# Designing a minibinder against a Staphylococcus saprophyticus monooxygenase

The target is an antibiotic biosynthesis monooxygenase from Staphylococcus saprophyticus, or possibly one domain of it.

Target sequence: MKIYASYGTFGYLNQIRLNNPDHNLLQFSASDSSVILEETDQTSVLKQPLVYDVLKAEGDLNENYFYSVIFVPTSEDHAYQLEKRLENITADFKQFAGYRSYRFLKPDQGLTYKIYFGFESRTAYEDFKASSIFKDNFSFKY

Starting binder, 75 residues: SESLEELMKKLVKQAVKLLRDNGIDIDVSKFDLSLKFDKEDSEVILKMKSKDGKVTIEFVVDEDDGTPVISLDIS

In silico complex, binder last:
């Protein structure tokens, strides 16, 4: 399973989504930028996307949820240690009110890993972020 | 030793570059910026809050040789 991401203007990306209704295409806006995501094991409809392997997944991605995207740049020397640490997390995120989705993504090119947390609301995510579970598993200190 | 203004400019430049390398282009002038120092965790935190309230960016740098991490919250 892979996630494909393309960035651009809202109008440009929204046309891709409208022209491909049979594909699971999710669109998010952040300031002046928009991103469209496709999670699939088949050929993506996006042109020249950023490509990620999905190493961990819980729940469904839904553009109506609140999302926090965490970018974790690393090095060749530390990449596999980071992967192993995050893949081996056994914490139960479902105990947190409003939890909806999780993705841990390995980039196809480069060394910046991505983590997606989807919650019903910002407030629900902030409560999770303040928890010992978040602090113990997503504090990138060495 | 760096002034707080110099440190903020350095961290903003790093955060913008990290986001741009990952396909996200932001206009810093649309954000309110602040710095927080967490002595217990030895971290410097740049927080960027969009003036429209929809986006929060948090760039965390560990003074003790951690991976610098950026989070982008979208509502």

The site centres on the target strand that runs through Y67, V69 and F71. Strand 4 of the binder pairs with it through backbone hydrogen bonds, while binder helix 1 and the following loop lie against the target's F71, P73 and Y7. Around the edges are the target's charged D32, R122, K129 and K141.

All structures and effects on binding here are computed predictions, not measurements. Each design is made from the best design so far and compared with it.

## Strand 4 and the loop after helix 1

Does I70L give the target a stronger partner than the starting design?

Result: Yes, a far stronger one is predicted, and L70 is carried forward. In strand 4, both isoleucine and leucine share a backbone hydrogen bond with target F71 and rest against its side chain. The differences lie nearby: binder P68 now meets target P73, L72 reaches target F71 and S75 hydrogen-bonds to target R122, while binder S71 loses touch with target I70. Leucine branches farther from the backbone, which may let the strand settle better, but its own contacts do not explain so large a gain.

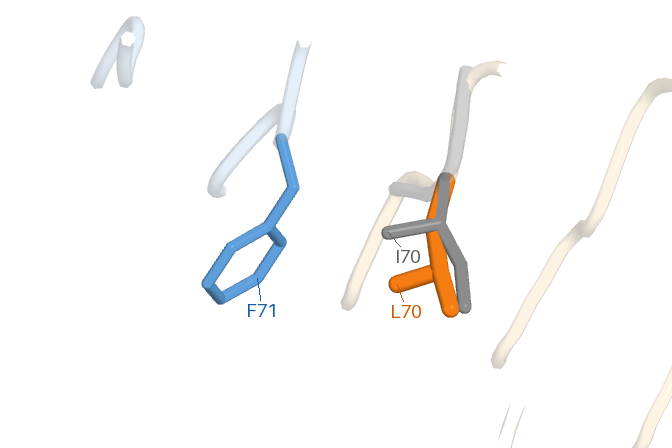
Binder I70L beside target F71, with the old side chain in gray, the new one in orange and target residues in blue. The close-ups each come from a single predicted structure, whose polar contacts are dashed; the text counts only contacts that most of the models share.

Does I24W tend to improve or spoil binding?

Result: It is predicted to improve it, and W24 is kept. In the loop after helix 1, isoleucine touches the target's Y7 and F71. Tryptophan keeps both and extends to the target's A30, S33, S34 and V35, so its broad ring probably covers surface that isoleucine leaves open. Binder N22 also gains a hydrogen bond involving the backbone with target Y7, although the bond from binder S75 to target R122 disappears.

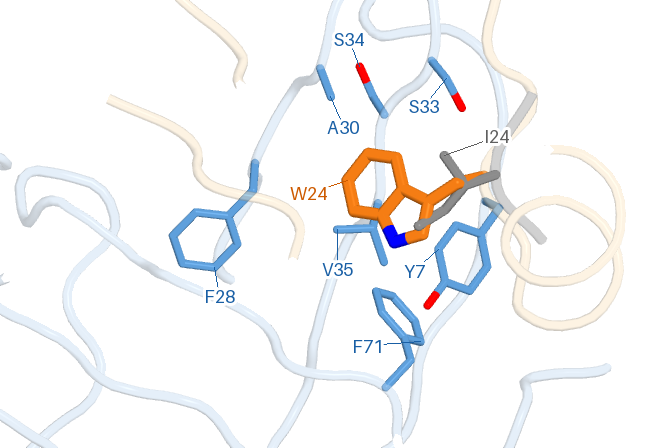
Binder I24W among the target's Y7, F28, A30, S33, S34, V35 and F71.

## Strand 3, helix 1 and the surroundings of target F71

Is T56E a favourable change for binding?

Result: It is predicted to be neutral, so T56 stays. This strand 3 threonine only grazes target R122, whereas glutamate lies against it and forms a salt bridge. An exposed charge pair may gain little over leaving both groups in water, and binder D73 already pairs with that arginine.

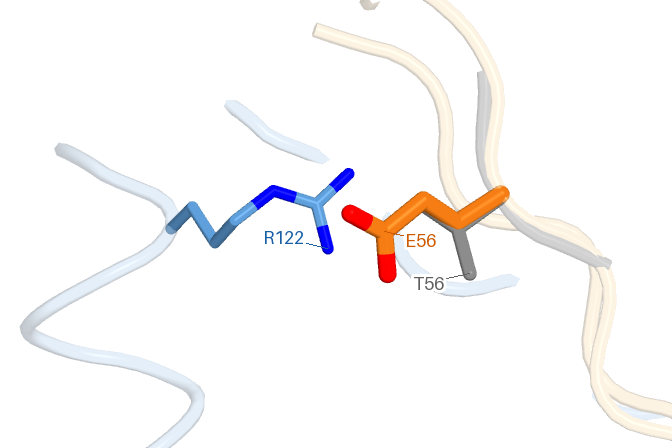
Binder T56E beside target R122.

Relative to the best design so far, is E2L+W24V a tighter or a looser binder?

Result: Looser, by prediction, and neither replacement is kept. Binder position 2, near the N-terminus, makes no lasting contact as glutamate or leucine. Valine at 24 holds on to target Y7 but gives up the rest of the tryptophan's patch. That is the likelier cause, though this pair alone cannot separate the two.

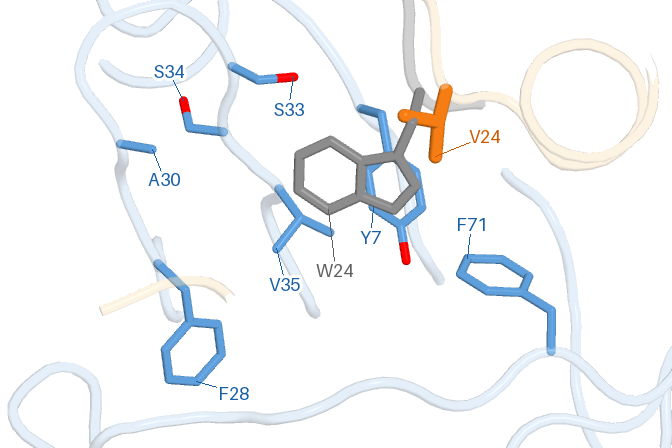
Binder W24V among the target's Y7, F28, A30, S33, S34, V35 and F71.

Evaluate L18F: better binder, worse binder, or equivalent?

Result: Equivalent in the model, so L18 stays. This helix 1 leucine rests on target P73, and phenylalanine reaches target F71 as well. However, binder L19 loses F71, and binder N22 loses its links to the target's Y7 and T112. The larger ring seems to trade contacts with its neighbours for no net benefit.

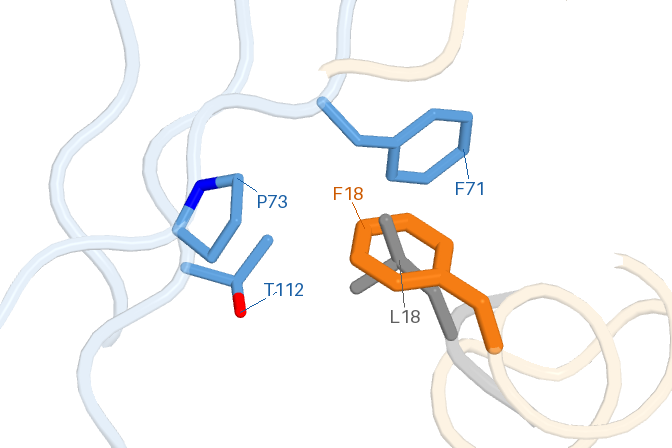
Binder L18F near the target's F71, P73 and T112.

Does P68F+L70D give the target a stronger partner than the best design so far?

Result: No, a far weaker one is predicted, and both are discarded. In strand 4, phenylalanine at 68 loses the proline's contact with target P73 and finds no steady substitute. Aspartate at 70 hardly reaches target F71, and the backbone hydrogen bond there is gone. A charge is poorly suited to an aromatic face, and aspartate is a poor strand former, but either replacement could contribute to the loss.

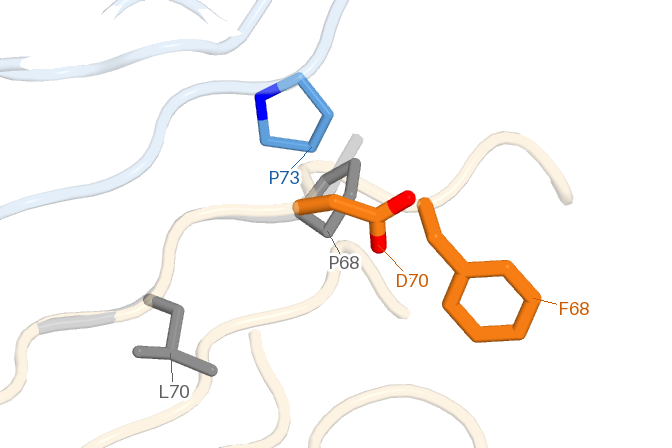
Binder P68F+L70D near target P73, with the old binder laid onto the new pose.

Does L19I+N22I tend to improve or spoil binding?

Result: It is predicted to spoil it badly, so L19 and N22 remain. Isoleucine at 19 loses the leucine's contact with target F71. Isoleucine at 22 still touches F71, but lacks the asparagine's contact with target T112 and the hydrogen bond to target Y7. Binder W24 also slips off the target's S34 and F71. Side chains that branch next to the backbone fit helices less well and may disturb the end of helix 1, though the blame cannot be divided between them.

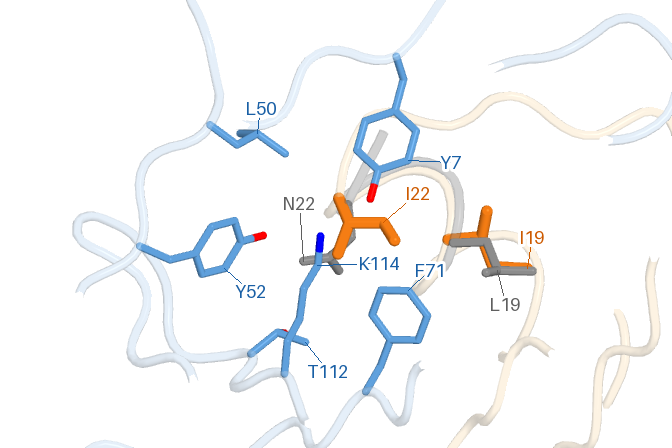
Binder L19I+N22I near the target's Y7, L50, Y52, F71, T112 and K114.

Is W24V on its own a favourable change?

Result: No, it is predicted to be unfavourable, and W24 stays. Valine again keeps only target Y7, and binder I74 loses target A30. The replacement at 24 is thus enough to cause a loss without E2L, probably because valine is too short to span the patch.

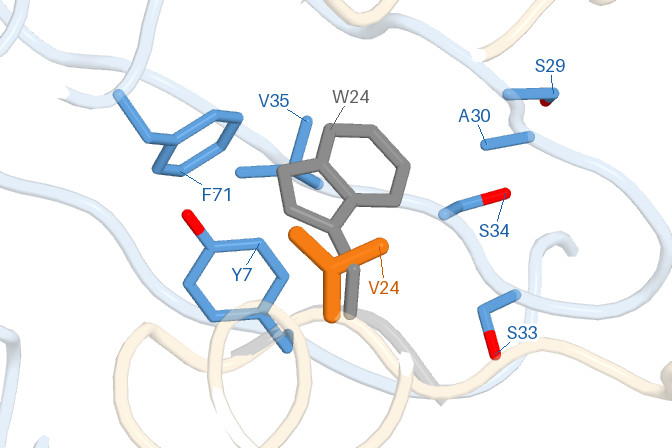
Binder W24V among the target's Y7, S29, A30, S33, S34, V35 and F71.

Relative to the best design so far, is L70I a tighter or a looser binder?

Result: The prediction is looser, so L70 stays. Restoring isoleucine preserves the backbone bond and packing with target F71. Binder L72, however, comes away from F71, and binder S71 returns to target I70, reversing shifts seen with I70L. Leucine's advantage holds with W24 present and may lie in how it positions its neighbours.

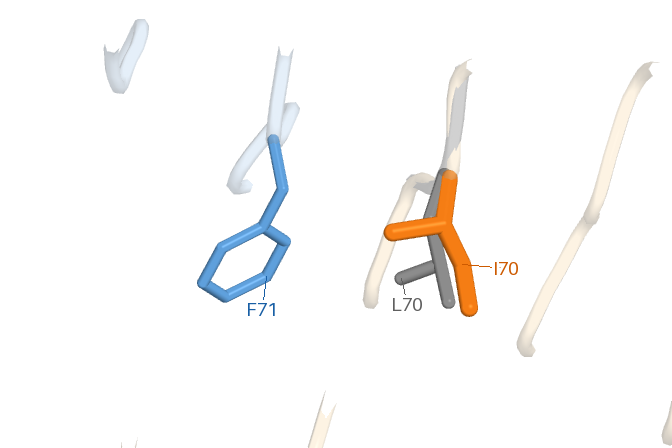
Binder L70I beside target F71.

## The binder's C-terminus and loops

Evaluate S75N: better binder, worse binder, or equivalent?

Result: The two are predicted to be equivalent, and S75 stays. At the tip of strand 4, serine and asparagine both lie against target F66. Exchanging one small polar side chain for another brings no new interaction.

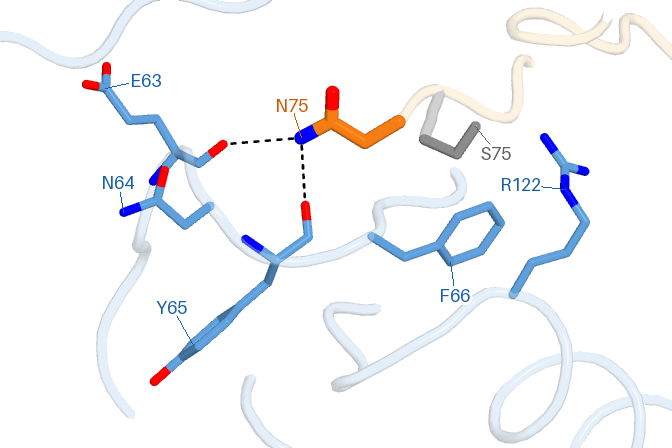
Binder S75N near the target's E63, N64, Y65, F66 and R122.

Does W24F give the target a stronger partner than the best design so far?

Result: No, the model makes it weaker, and W24 stays. Phenylalanine retains the target's Y7, V35 and F71 but misses A30, S33 and S34. An aromatic ring alone appears insufficient, and the extra reach of tryptophan's fused rings is the likely difference.

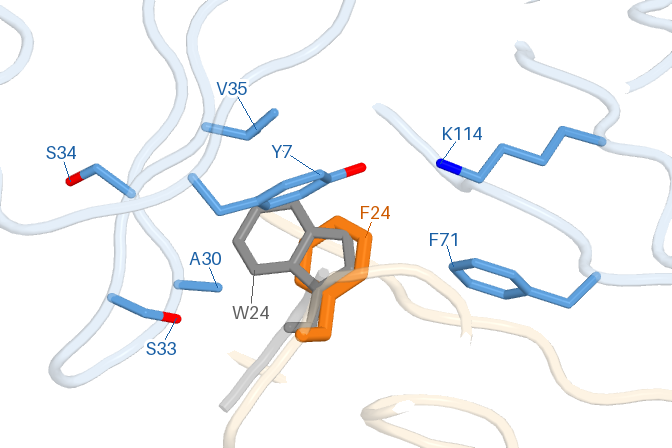
Binder W24F among the target's Y7, A30, S33, S34, V35, F71 and K114.

Does D41M tend to improve or spoil binding?

Result: It seems to do neither in the prediction, so D41 stays. The loop aspartate only brushes target K141, while the methionine version makes a hydrogen bond to it involving the backbone. The starting design has such a bond with aspartate, which suggests that it depends little on this side chain.

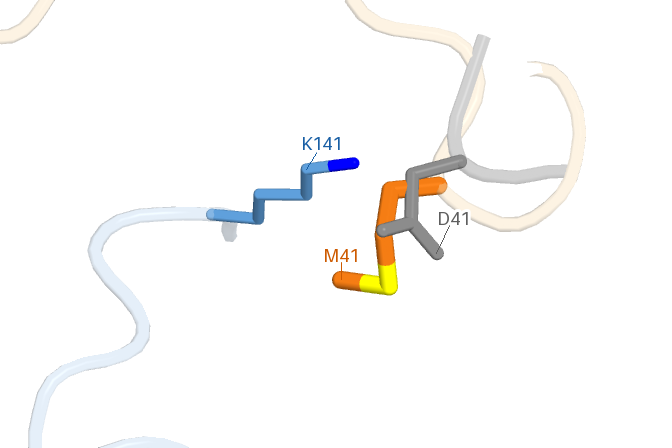
Binder D41M beside target K141.

## Along strand 4 and the loop at positions 24 and 25

Is P68S+S71D a favourable change for binding?

Result: Yes, it is predicted to be favourable, and both replacements are carried forward. Serine at binder position 68 sits more loosely against target P73 than proline does. At binder position 71, the original serine only skims the target strand. Aspartate there hydrogen-bonds to the target's S68 and Y125, lies against its I70 and Y125, and forms a salt bridge with its K129. Binder D73 meanwhile lets go of target S68.

A carboxylate suits this cluster of hydroxyl groups and positive charge, making D71 the more obvious explanation. Still, removing proline may relax the strand, and neither replacement is tested alone.

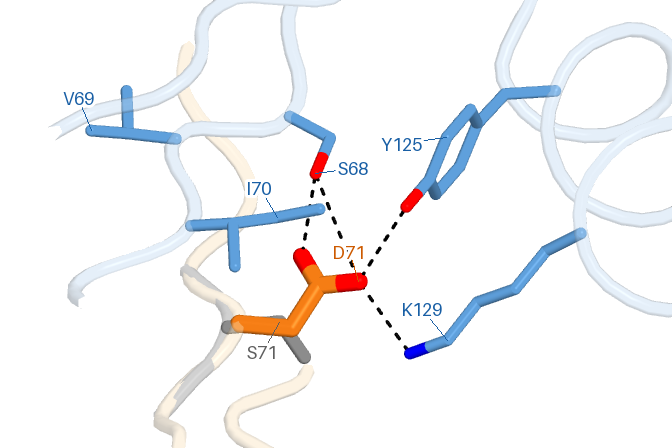
Binder S71D among the target's S68, V69, I70, Y125 and K129.

Relative to the best design so far, is D25E a tighter or a looser binder?

Result: Neither; predicted affinity is about the same, and D25 stays. Both loop residues make a hydrogen bond involving the backbone with target S33. The charge is unchanged, and the extra length finds no new partner.

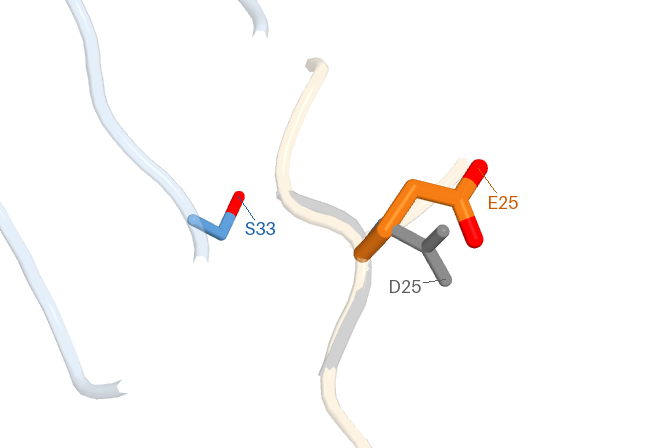
Binder D25E beside target S33.

Evaluate W24T: better binder, worse binder, or equivalent?

Result: A worse binder is predicted, so W24 stays. The tryptophan's patch now includes target S29, whereas threonine makes only glancing contact with the target's A30, V35 and F71. Binder N22 switches its hydrogen bond from target Y7 to K114, and binder D27 comes close to the like-charged target D32. A small polar residue probably leaves the patch uncovered and lets the loop shift.

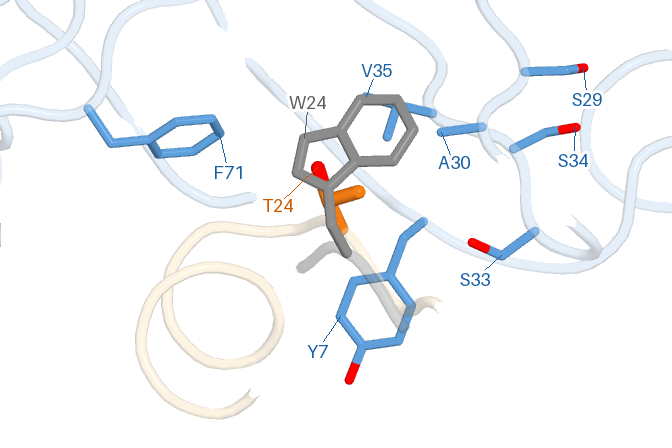
Binder W24T among the target's Y7, S29, A30, S33, S34, V35 and F71.

Does W24I+D71E give the target a stronger partner than the best design so far?

Result: No, the predicted partner is far weaker, and both are discarded. Isoleucine at 24 shrinks the patch back to the target's Y7 and F71. Glutamate at 71 keeps the aspartate's hydrogen bonds and salt bridge, but binder I74 loses its packing against the target's Y67 and V69. Losing tryptophan fits the earlier results. The longer acid may also displace the strand, though its share is unknown.

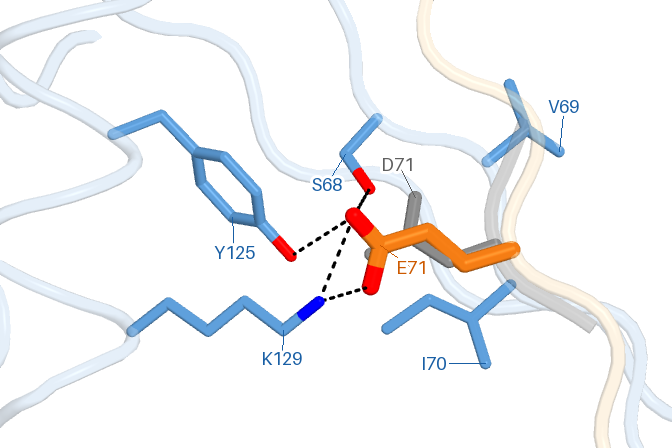
Binder D71E among the target's S68, V69, I70, Y125 and K129.

Does W24V+S75N tend to improve or spoil binding?

Result: It is predicted to spoil it, and neither is kept. Valine only grazes the target's A30, S33 and F71, while binder V55 and L72 both lose target A30. Asparagine at 75 loses the serine's backbone hydrogen bond to target S29 and just brushes target F66. On an earlier design, W24V alone was harmful and S75N alone was neutral, so valine is the likelier cause.

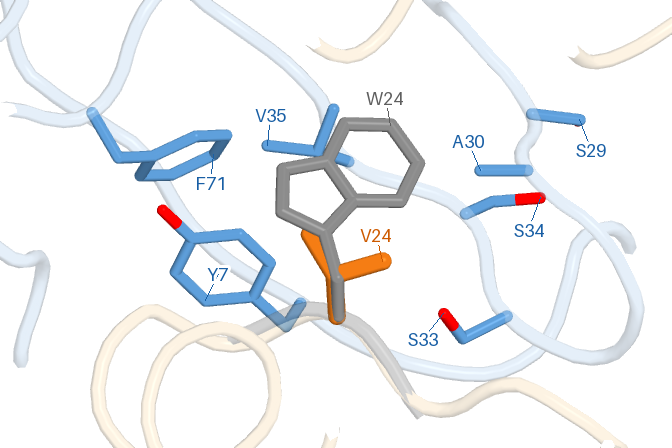
Binder W24V among the target's Y7, S29, A30, S33, S34, V35 and F71.

## What this target wants from a binder

The best design overall carries I24W+P68S+L70+S71D, where L70 comes from I70L. It is predicted to bind far better than the start, with a confidently modelled interface.

Final sequence: SESLEELMKKLVKQAVKLLRDNGWDIDVSKFDLSLKFDKEDSEVILKMKSKDGKVTIEFVVDEDDGTSVLDLDIS

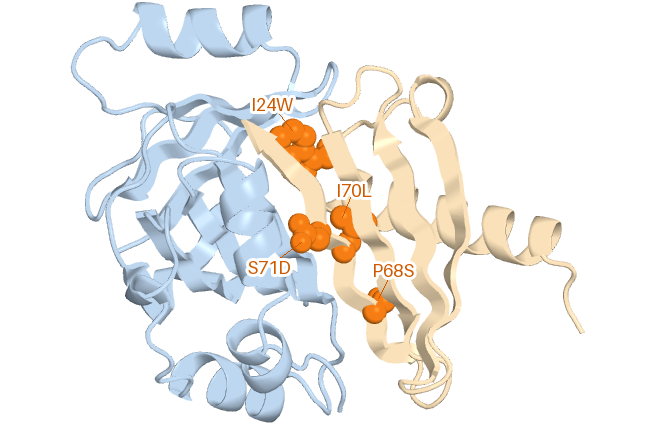
The final complex, with the target in pale blue, the binder in pale orange and side chains that differ from the start as orange spheres.

The predictions favor a binder strand paired with the target's Y67, V69 and F71, with hydrophobic side chains gathered around F71. Binder position 70 does better with leucine than isoleucine. Position 24 does best with tryptophan, which spans target Y7, F71 and the stretch from S29 to V35. Binder L19 and N22 are worth preserving as a pair. Aspartate at binder position 71, adopted together with serine at 68, suits the polar cluster of target S68, Y125 and K129.

The predictions disfavor smaller residues at binder position 24, even phenylalanine, and most strongly the combinations P68F+L70D, L19I+N22I and W24I+D71E. The single replacements tried at binder positions 18, 25, 41, 56 and 75 make little computed difference, even when one adds a salt bridge. Covering the surface around target F71 while keeping the strands paired appears to matter more than adding contacts at the rim.